# Reading an antibody interface on a bacterial CENP-V/GFA domain

The starting design is a 236-residue antibody Fv modelled against a bacterial CENP-V/GFA domain-containing protein. It lies across several of the target's strands and the neighbouring loop and helix, using all three VH CDRs together with CDR-L1 and CDR-L3.

Target sequence: MKTYKGSCHCQTVQFEIQTDFPELTTCDCSICLRKNALMVKVHESKLKILSGEESLTTYTFHTHTAKHYFCSICGIYPFHRKRVTPDHYGVNVYCLEGFDPTGIPVRATDGKGMA

Starting design: VH: EVQLVQSGAEVKKPGESLKISCKGSGYDFNVYFIGWVRQMPGKGLEWMGDISMQFSVTTYSEKFKVQVTISADKSISTAYLQWSSLKASDTAMYYCARIEQLPGSIYARVLAYWGQGTLVTVSS VL: DIVMTQTPLSLSVTPGQPASISCRSSQSVVNIDGIIVLHWYLQKPGQSPQLLIYKVSNRASGVPDRFSGSGSGTDFTLKISRVEAEDVGVYYCSQYLNRRGTFGQGTKVEIK

The predicted pose of the binder on its target:
């Protein structure tokens, strides 16, 4: 498992994650369609805010368990707290430095099948 | 067991430089942040700043931002506090502490484990 | 900086009696997730500080249940239901919002 640094566009929000990129996800819920993000799922213990947390703003959709975070300065969406597994985050992989999705499987319907 | 071992006491003169250390053991040092806290003789605790060990991202108290440098060498699990030119007013006990991220929020943090302290005396 | 104000600054307590320490923050210490990032530390004579209470009311490992924390808004309280000789030291409230921590002035607790 490796550690990756991420940020919003203006660099105000900086964070790090640990992952081995087992898969990437897209989601067809209404907010995910609008944010158009490719994501990796990480446990909360594997996501750390390095700076700029005071510049994050939140949006909740339906319930308090799903929280969507945006940089209040540049509007970039770095991650969200997942609804079904609130100890996990979906992290926008295009916020990660030097990220290349080549060879990582992408699951477009990961949110449709309820366990 | 989680341990933070600080470098030994220092006696310095005004104008001299100094770098004190905080070495972590008993855990994966690079997944944590290390904070520094000053305690002047007979006074309370003052937070000075912290550092992410993995990427050396620092945050400073405004009071200390230009007075000290916080740095890290993750290859030896060590954080540092450094002065380029000491003053008599820098005489204090300096603690390092491991910052814990609490369950339920990636934004909830606490100074959970503390080093033994490094006494720095600056006198002419 | 968020200023943390403790009252009283000194307490002299008869063994077995209760003690109460107040802490007020100059502004909200609630993070973006709605968590109150308010903690208490104890520094016993000649020792490093130690975590006593985290997130207002949660006791750290090994802390006796005679210690309790409470509060909301900007007003917080640490209570010791029956003070013992081992409880002497300086108690600090602290916040750590946005990686910018601050401490209260400390409350010295002594046995009389």
């Amino acid at each position: 498992m490796k550690t990756y640094k991420g940020s919003c566009h203006c660099q105000t929000v900086q964070f790090e994650i640990q992952t081995d990129f087992p898969e990437l996800t897209t989601c067809d819920c209404s907010i995910c369609l609008r944010k158009n993000a490719l994501m990796v799922k990480v446990h909360e213990s594997k996501l750390k805010i390095l700076s700029g947390e005071e510049s994050l703003t939140t949006y909740t959709f339906h319930t308090h368990t799903a929280k969507h975070y945006f940089c209040s300065i540049c509007g970039i969406y770095p991650f969200h707290r997942k609804r079904v597994t609130p100890d996990h985050y979906g992290v926008n992989v295009y916020c990660l430095e030097g990220f290349d999705p080549t060879g990582i499987p992408v699951r477009a319907t990961d949110g449709k099948g309820m366990a | 067991e989680v341990q933070l071992v600080q470098s030994g006491a220092e006696v310095k003169k005004p104008g001299e430089s100094l770098k004190i250390s905080c070495k972590g053991s008993g855990y994966d040092f690079n997944v944590y942040f290390i904070g520094w806290v000053r305690q002047m003789p007979g006074k309370g605790l003052e937070w000075m700043g912290d550092i992410s060990m993995q990427f050396s991202v620092t945050t400073y108290s405004e009071k200390f931002k230009v007075q000290v440098t916080i740095s890290a060498d993750k290859s030896i699990s060590t954080a540092y506090l450094q002065w380029s030119s000491l003053k008599a007013s820098d005489t204090a006990m300096y603690y390092c502490a491991r910052i814990e991220q609490l369950p339920g929020s990636i934004y909830a943090r606490v100074l959970a484990y503390w080093g033994q302290g490094t006494l720095v005396t600056v006198s002419s | 900086d968020i200023v943390m104000t403790q009252t009283p600054l000194s307490l002299s307590v008869t063994p077995g009696q209760p003690a109460s320490i107040s802490c007020r923050s100059s502004q909200s210490v609630v993070n973006i997730d709605g968590i109150i990032v308010l903690h208490w530390y104890l520094q016993k004579p000649g020792q490093s500080p130690q975590l006593l209470i985290y997130k207002v009311s949660n006791r750290a490992s090994g802390v006796p249940d005679r210690f309790s924390g409470s509060g909301s808004g900007t007003d917080f309280t640490l209570k010791i239901s029956r003070v013992e000789a081992e409880d002497v030291g300086v108690y600090y409230c602290s916040q750590y919002l946005n990686r910018r921590g601050t401490f209260g002035q400390g409350t010295k607790v002594e046995i009389k």

Numbering is sequential along each chain, with no antibody scheme applied. Binder residues are marked VH or VL, and unmarked residues belong to the target.

At the centre, VH I106 and VH Y107 of CDR-H3 cover a largely nonpolar patch that includes I49, L56, Y69 and F79, while VH R109 forms a salt bridge with E53. CDR-H2 lies to one side, near T3 and K5, and CDR-L1 to the other, near K67.

All structures and changes in binding here come from computation, and none has been measured. Each variant is compared with the parent sequence, meaning the best design up to that point.

## The two flanks of the interface

VL I32W replaces an isoleucine that rests against L56, T57, T58 and Y69 and hydrogen bonds through its backbone to K67. The substitution greatly weakens predicted binding. The variant cannot be placed reliably on the target, so its contacts are unknown. An indole may be too bulky for a site that isoleucine already fills.

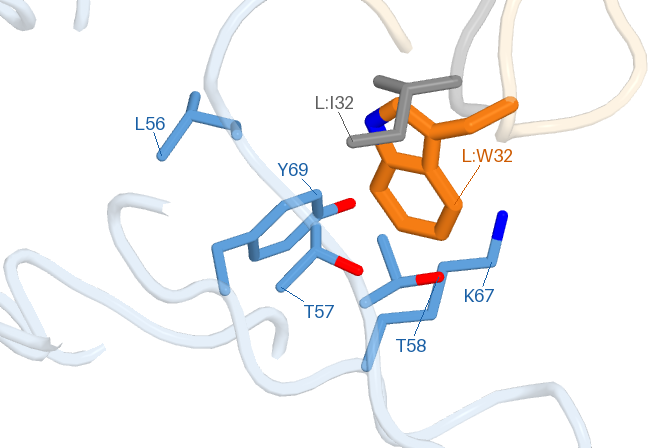
VL I32W laid onto the parent's pose near L56, T57, T58, K67 and Y69, with the old side chain gray, the new one orange and target residues blue. Only one of the repeated predictions is pictured each time, with dashes for its possible hydrogen bonds; some don't hold up in repeat predictions, and the text doesn't count them.

VH V31F changes a CDR-H1 valine that only grazes Q18 and K48. For this variant, the predicted strength of binding grows. The ring contacts T3, E16, Q18, K46 and K48, and VH D28 gains a hydrogen bond to Q18. Even polar side chains have nonpolar stems, and the larger residue probably covers stems that valine cannot reach. VH V31F joins the parent sequence.

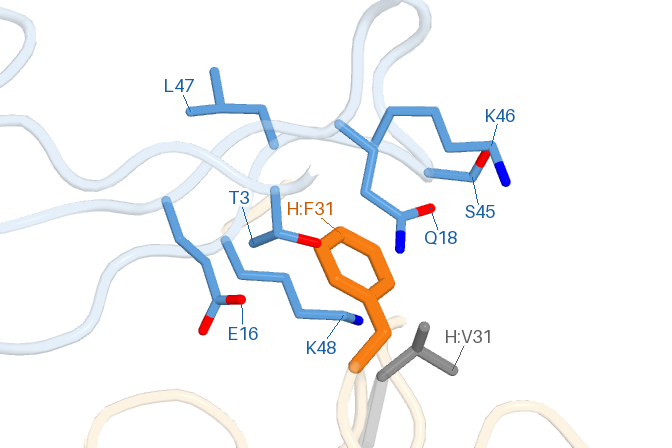
VH V31F among target residues including T3, E16, Q18, K46 and K48.

VH V57A shortens a CDR-H2 side chain that leans on L50. When introduced into this binder, it has essentially no effect on modelled binding. Alanine scarcely reaches L50, while the VH G104 backbone gains a hydrogen bond to R81. The valine contact seems either minor or compensated, and the parent sequence keeps valine.

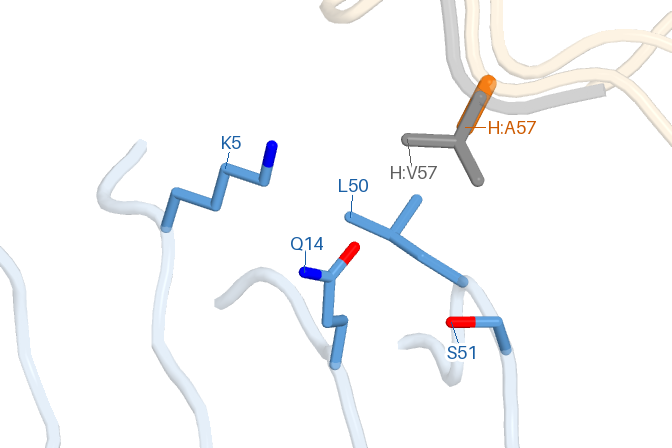
VH V57A beside K5, Q14, L50 and S51.

VL D33W replaces a CDR-L1 aspartate that forms a salt bridge with K67 and a hydrogen bond with Y69. It sharply weakens computed binding, and no dependable pose emerges. Losing the charge pair and adding bulk could both contribute, though there are no contacts to confirm this. The aspartate stays.

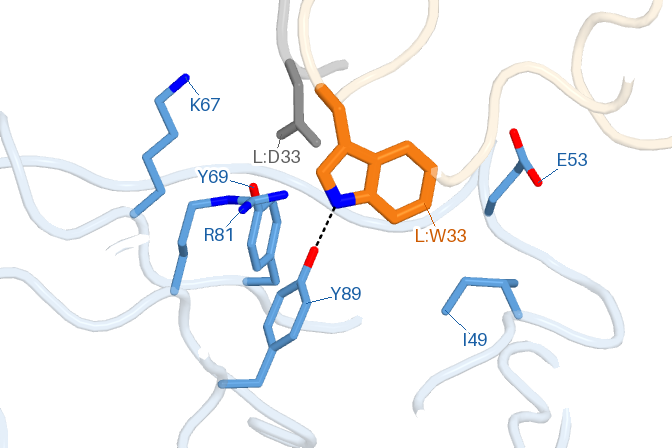
VL D33W with I49, E53, K67, Y69, R81 and Y89.

VH F29D changes a CDR-H1 phenylalanine that has no consistent contact with the target. The predicted strength of binding grows substantially. Aspartate hydrogen bonds to Q18 in place of VH D28, VH F31 extends to I17, and VL I32 loses its backbone bond to K67. A carboxylate suits the glutamine amide, but these exchanges hardly explain so large a gain, and the loop may also settle differently. VH F29D is carried forward.

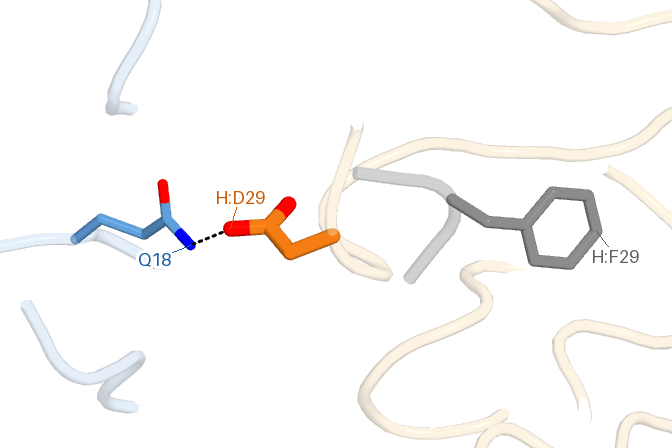
VH F29D near Q18, with the earlier binder laid onto the new pose.

## The surface around target Y69

VH Y107F removes the hydroxyl from a ring lying against I49, E53, L56 and Y69. In this binder, it improves predicted binding to the target. Phenylalanine keeps those neighbours and adds F79, and VL I32 makes a contact with T57 that had lapsed in the parent. Burying a hydroxyl without a partner is costly, which may be why this patch favors the plain ring. The parent sequence takes on VH Y107F.

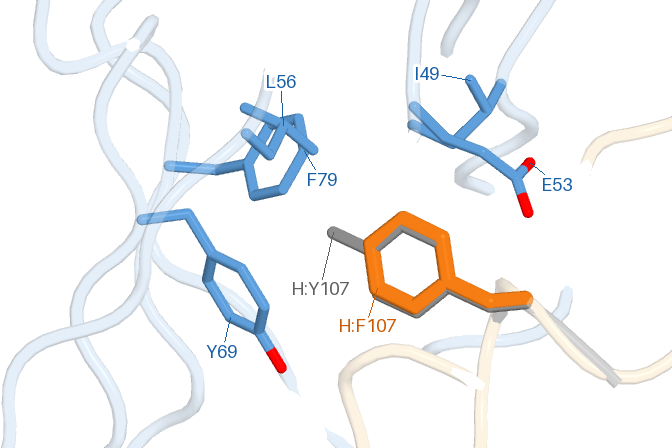
VH Y107F among I49, E53, L56, Y69 and F79.

VL D33H returns to the aspartate paired with K67 and Y69. This substitution is predicted to weaken binding and is set aside. Histidine touches Y69 and keeps that hydrogen bond, but the salt bridge disappears and VL I32 loses T57 and T58. The bond to Y69 is apparently insufficient by itself.

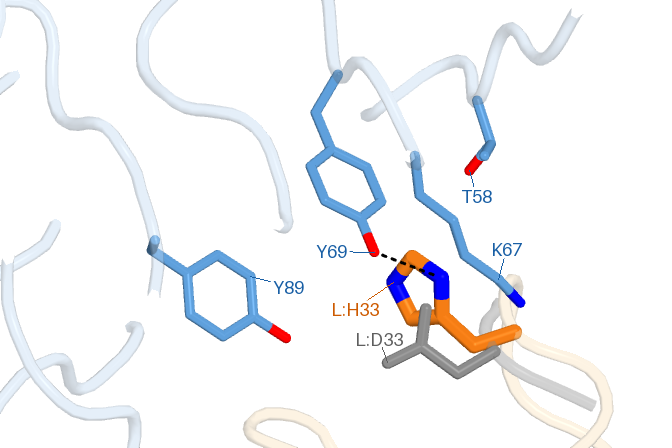
VL D33H beside T58, K67, Y69 and Y89.

## The loops surrounding CDR-H3

VH F31M exchanges the ring contacting T3, E16, I17, Q18, K46 and K48 for a flexible chain. The modelled strength of binding persists. Methionine reaches the same residues, VH D29 trades its Q18 bond for a salt bridge with K46, and the VH G104 backbone bonds to R81. Nonpolar reach seems to matter more here than aromaticity. Phenylalanine remains in the parent sequence.

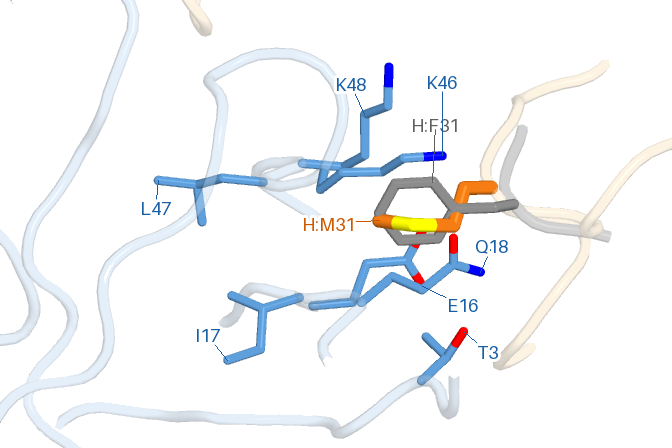
VH F31M among target residues including T3, E16, I17, Q18, K46 and K48.

VL N98D alters a CDR-L3 asparagine that touches E53 and E54 and bonds to E53 through its backbone. Introduced here, it has no appreciable effect on predicted binding and is not adopted. Aspartate keeps the backbone bond and the packing with E53, but puts a negative charge near both glutamates. Solvent may screen the repulsion, and a backbone bond needs no particular side chain.

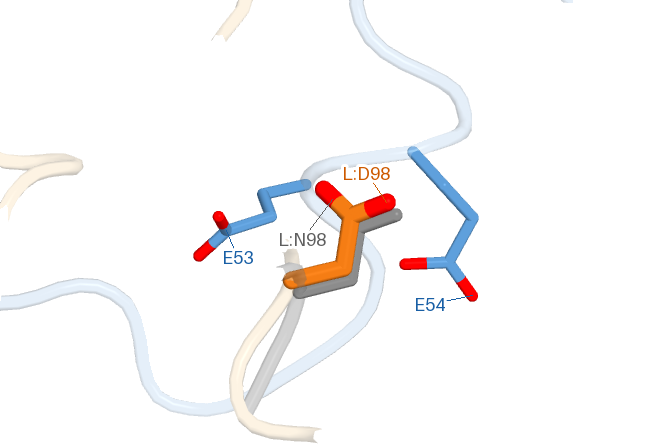
VL N98D next to E53 and E54.

VL R99W replaces an arginine that lies along L50 and hydrogen bonds to its backbone. It leaves computed binding about the same. Tryptophan makes the equivalent packing contact and backbone bond with I49, so one interaction plausibly stands in for the other. The parent sequence retains arginine.

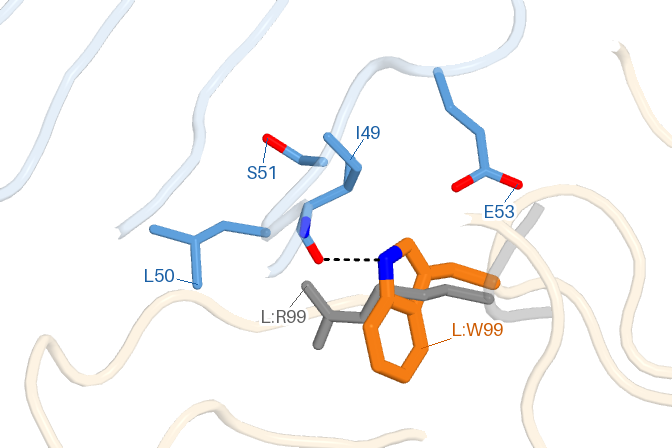
VL R99W beside I49, L50, S51 and E53.

VH V57Y enlarges the valine that touches L50. For this variant, the expected strength of binding holds steady, and valine stays. Tyrosine keeps L50, and it both contacts and hydrogen bonds to K5 and Q14. VH F55 gains packing against L50 as VL R99 loses it. The new hydrogen bonds may merely replace bonds to water.

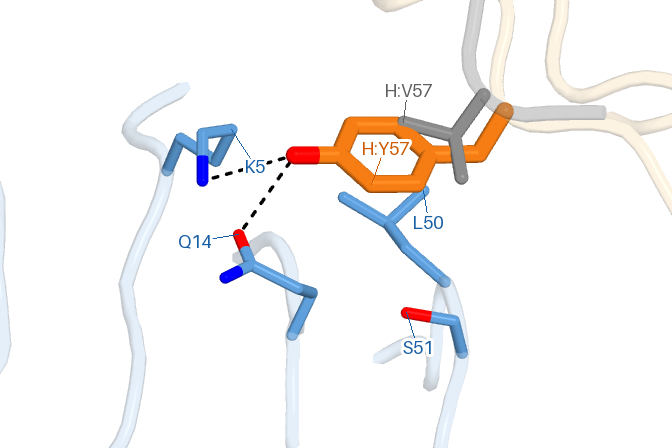
VH V57Y with K5, Q14, L50 and S51.

VL D33L puts a nonpolar side chain of similar size in place of the aspartate that engages K67 and Y69. In this binder, it impairs predicted binding and is dropped. Leucine rests against K67 but makes neither polar interaction, and VL I32 again loses T57 and T58. Since tryptophan, histidine and leucine all fall short, the missing carboxylate is a likelier common cause than bulk alone.

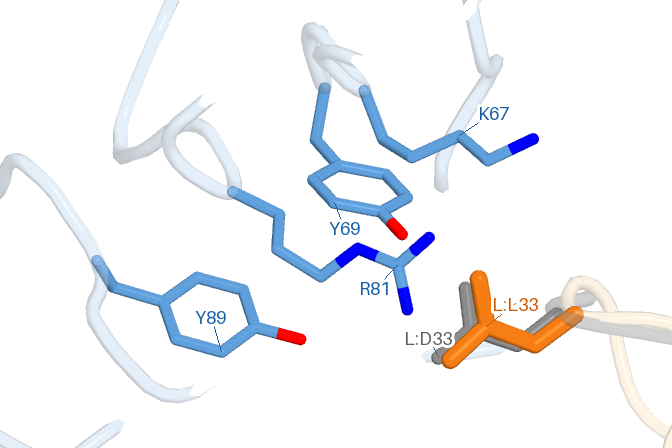
VL D33L near K67, Y69, R81 and Y89.

VH N30D changes a CDR-H1 asparagine with no lasting target contact. It has no clear effect on modelled binding. Aspartate also finds no steady partner, which probably explains the result, although VH Q54 gains a hydrogen bond to T3. The parent sequence is unchanged.

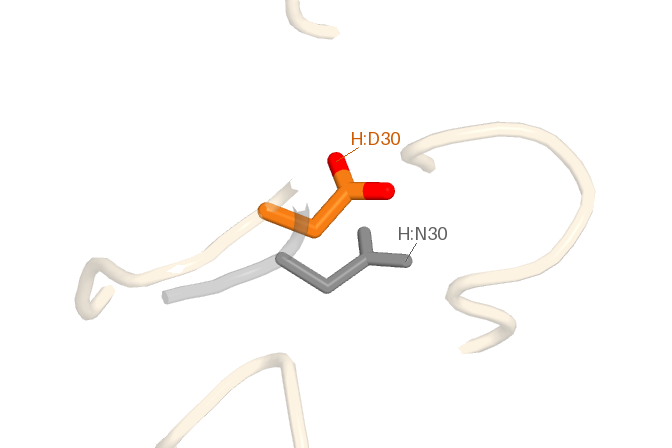
VH N30D, with no target residue close enough to be drawn.

VH F33G removes a CDR-H1 ring that sits against K48 and L50. The predicted strength of binding persists. Glycine makes no stable target contact, and VL N98 loses its backbone bond to E53. The contacts do not explain why these losses are tolerated. The substitution is not carried forward.

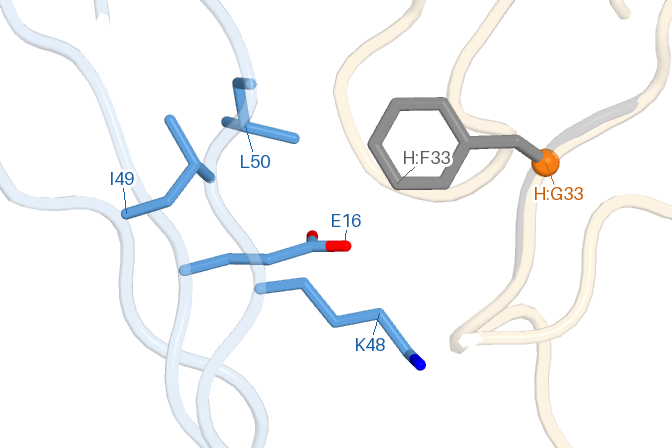
VH F33G beside E16, K48, I49 and L50.

## The interface as a whole

The best design combines VH V31F, VH F29D and VH Y107F with an unchanged VL. Its predicted binding is far better than that of the starting design, and its interface is modelled with confidence.

Final design: VH: EVQLVQSGAEVKKPGESLKISCKGSGYDDNFYFIGWVRQMPGKGLEWMGDISMQFSVTTYSEKFKVQVTISADKSISTAYLQWSSLKASDTAMYYCARIEQLPGSIFARVLAYWGQGTLVTVSS VL: DIVMTQTPLSLSVTPGQPASISCRSSQSVVNIDGIIVLHWYLQKPGQSPQLLIYKVSNRASGVPDRFSGSGSGTDFTLKISRVEAEDVGVYYCSQYLNRRGTFGQGTKVEIK

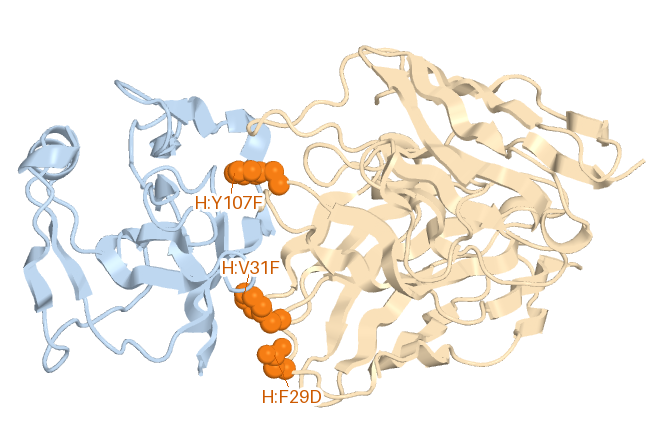
The final complex, with the target pale blue, the binder pale orange and side chains that differ from the start as orange spheres.

The predictions favor a nonpolar centre with specific polar partners on either side. In CDR-H3, VH I106 and VH F107 cover the patch around I49 and F79, with phenylalanine preferred to tyrosine at VH 107. In CDR-H1, they favor aspartate over phenylalanine at VH 29, near Q18, and a sizeable nonpolar residue such as phenylalanine or methionine at VH 31. In CDR-L1, they favor isoleucine at VL 32 and aspartate at VL 33, facing K67 and Y69.

VH F55 and VH I106 supply broad packing, VH Q101 bonds to the target backbone and VH R109 pairs with E53, but no variant tests their importance. VH 30, VH 33, VH 57, VL 98 and VL 99 tolerate the substitutions tried without a predicted gain. The changes the predictions argue against are a bulky tryptophan at VL 32 and loss of the carboxylate at VL 33.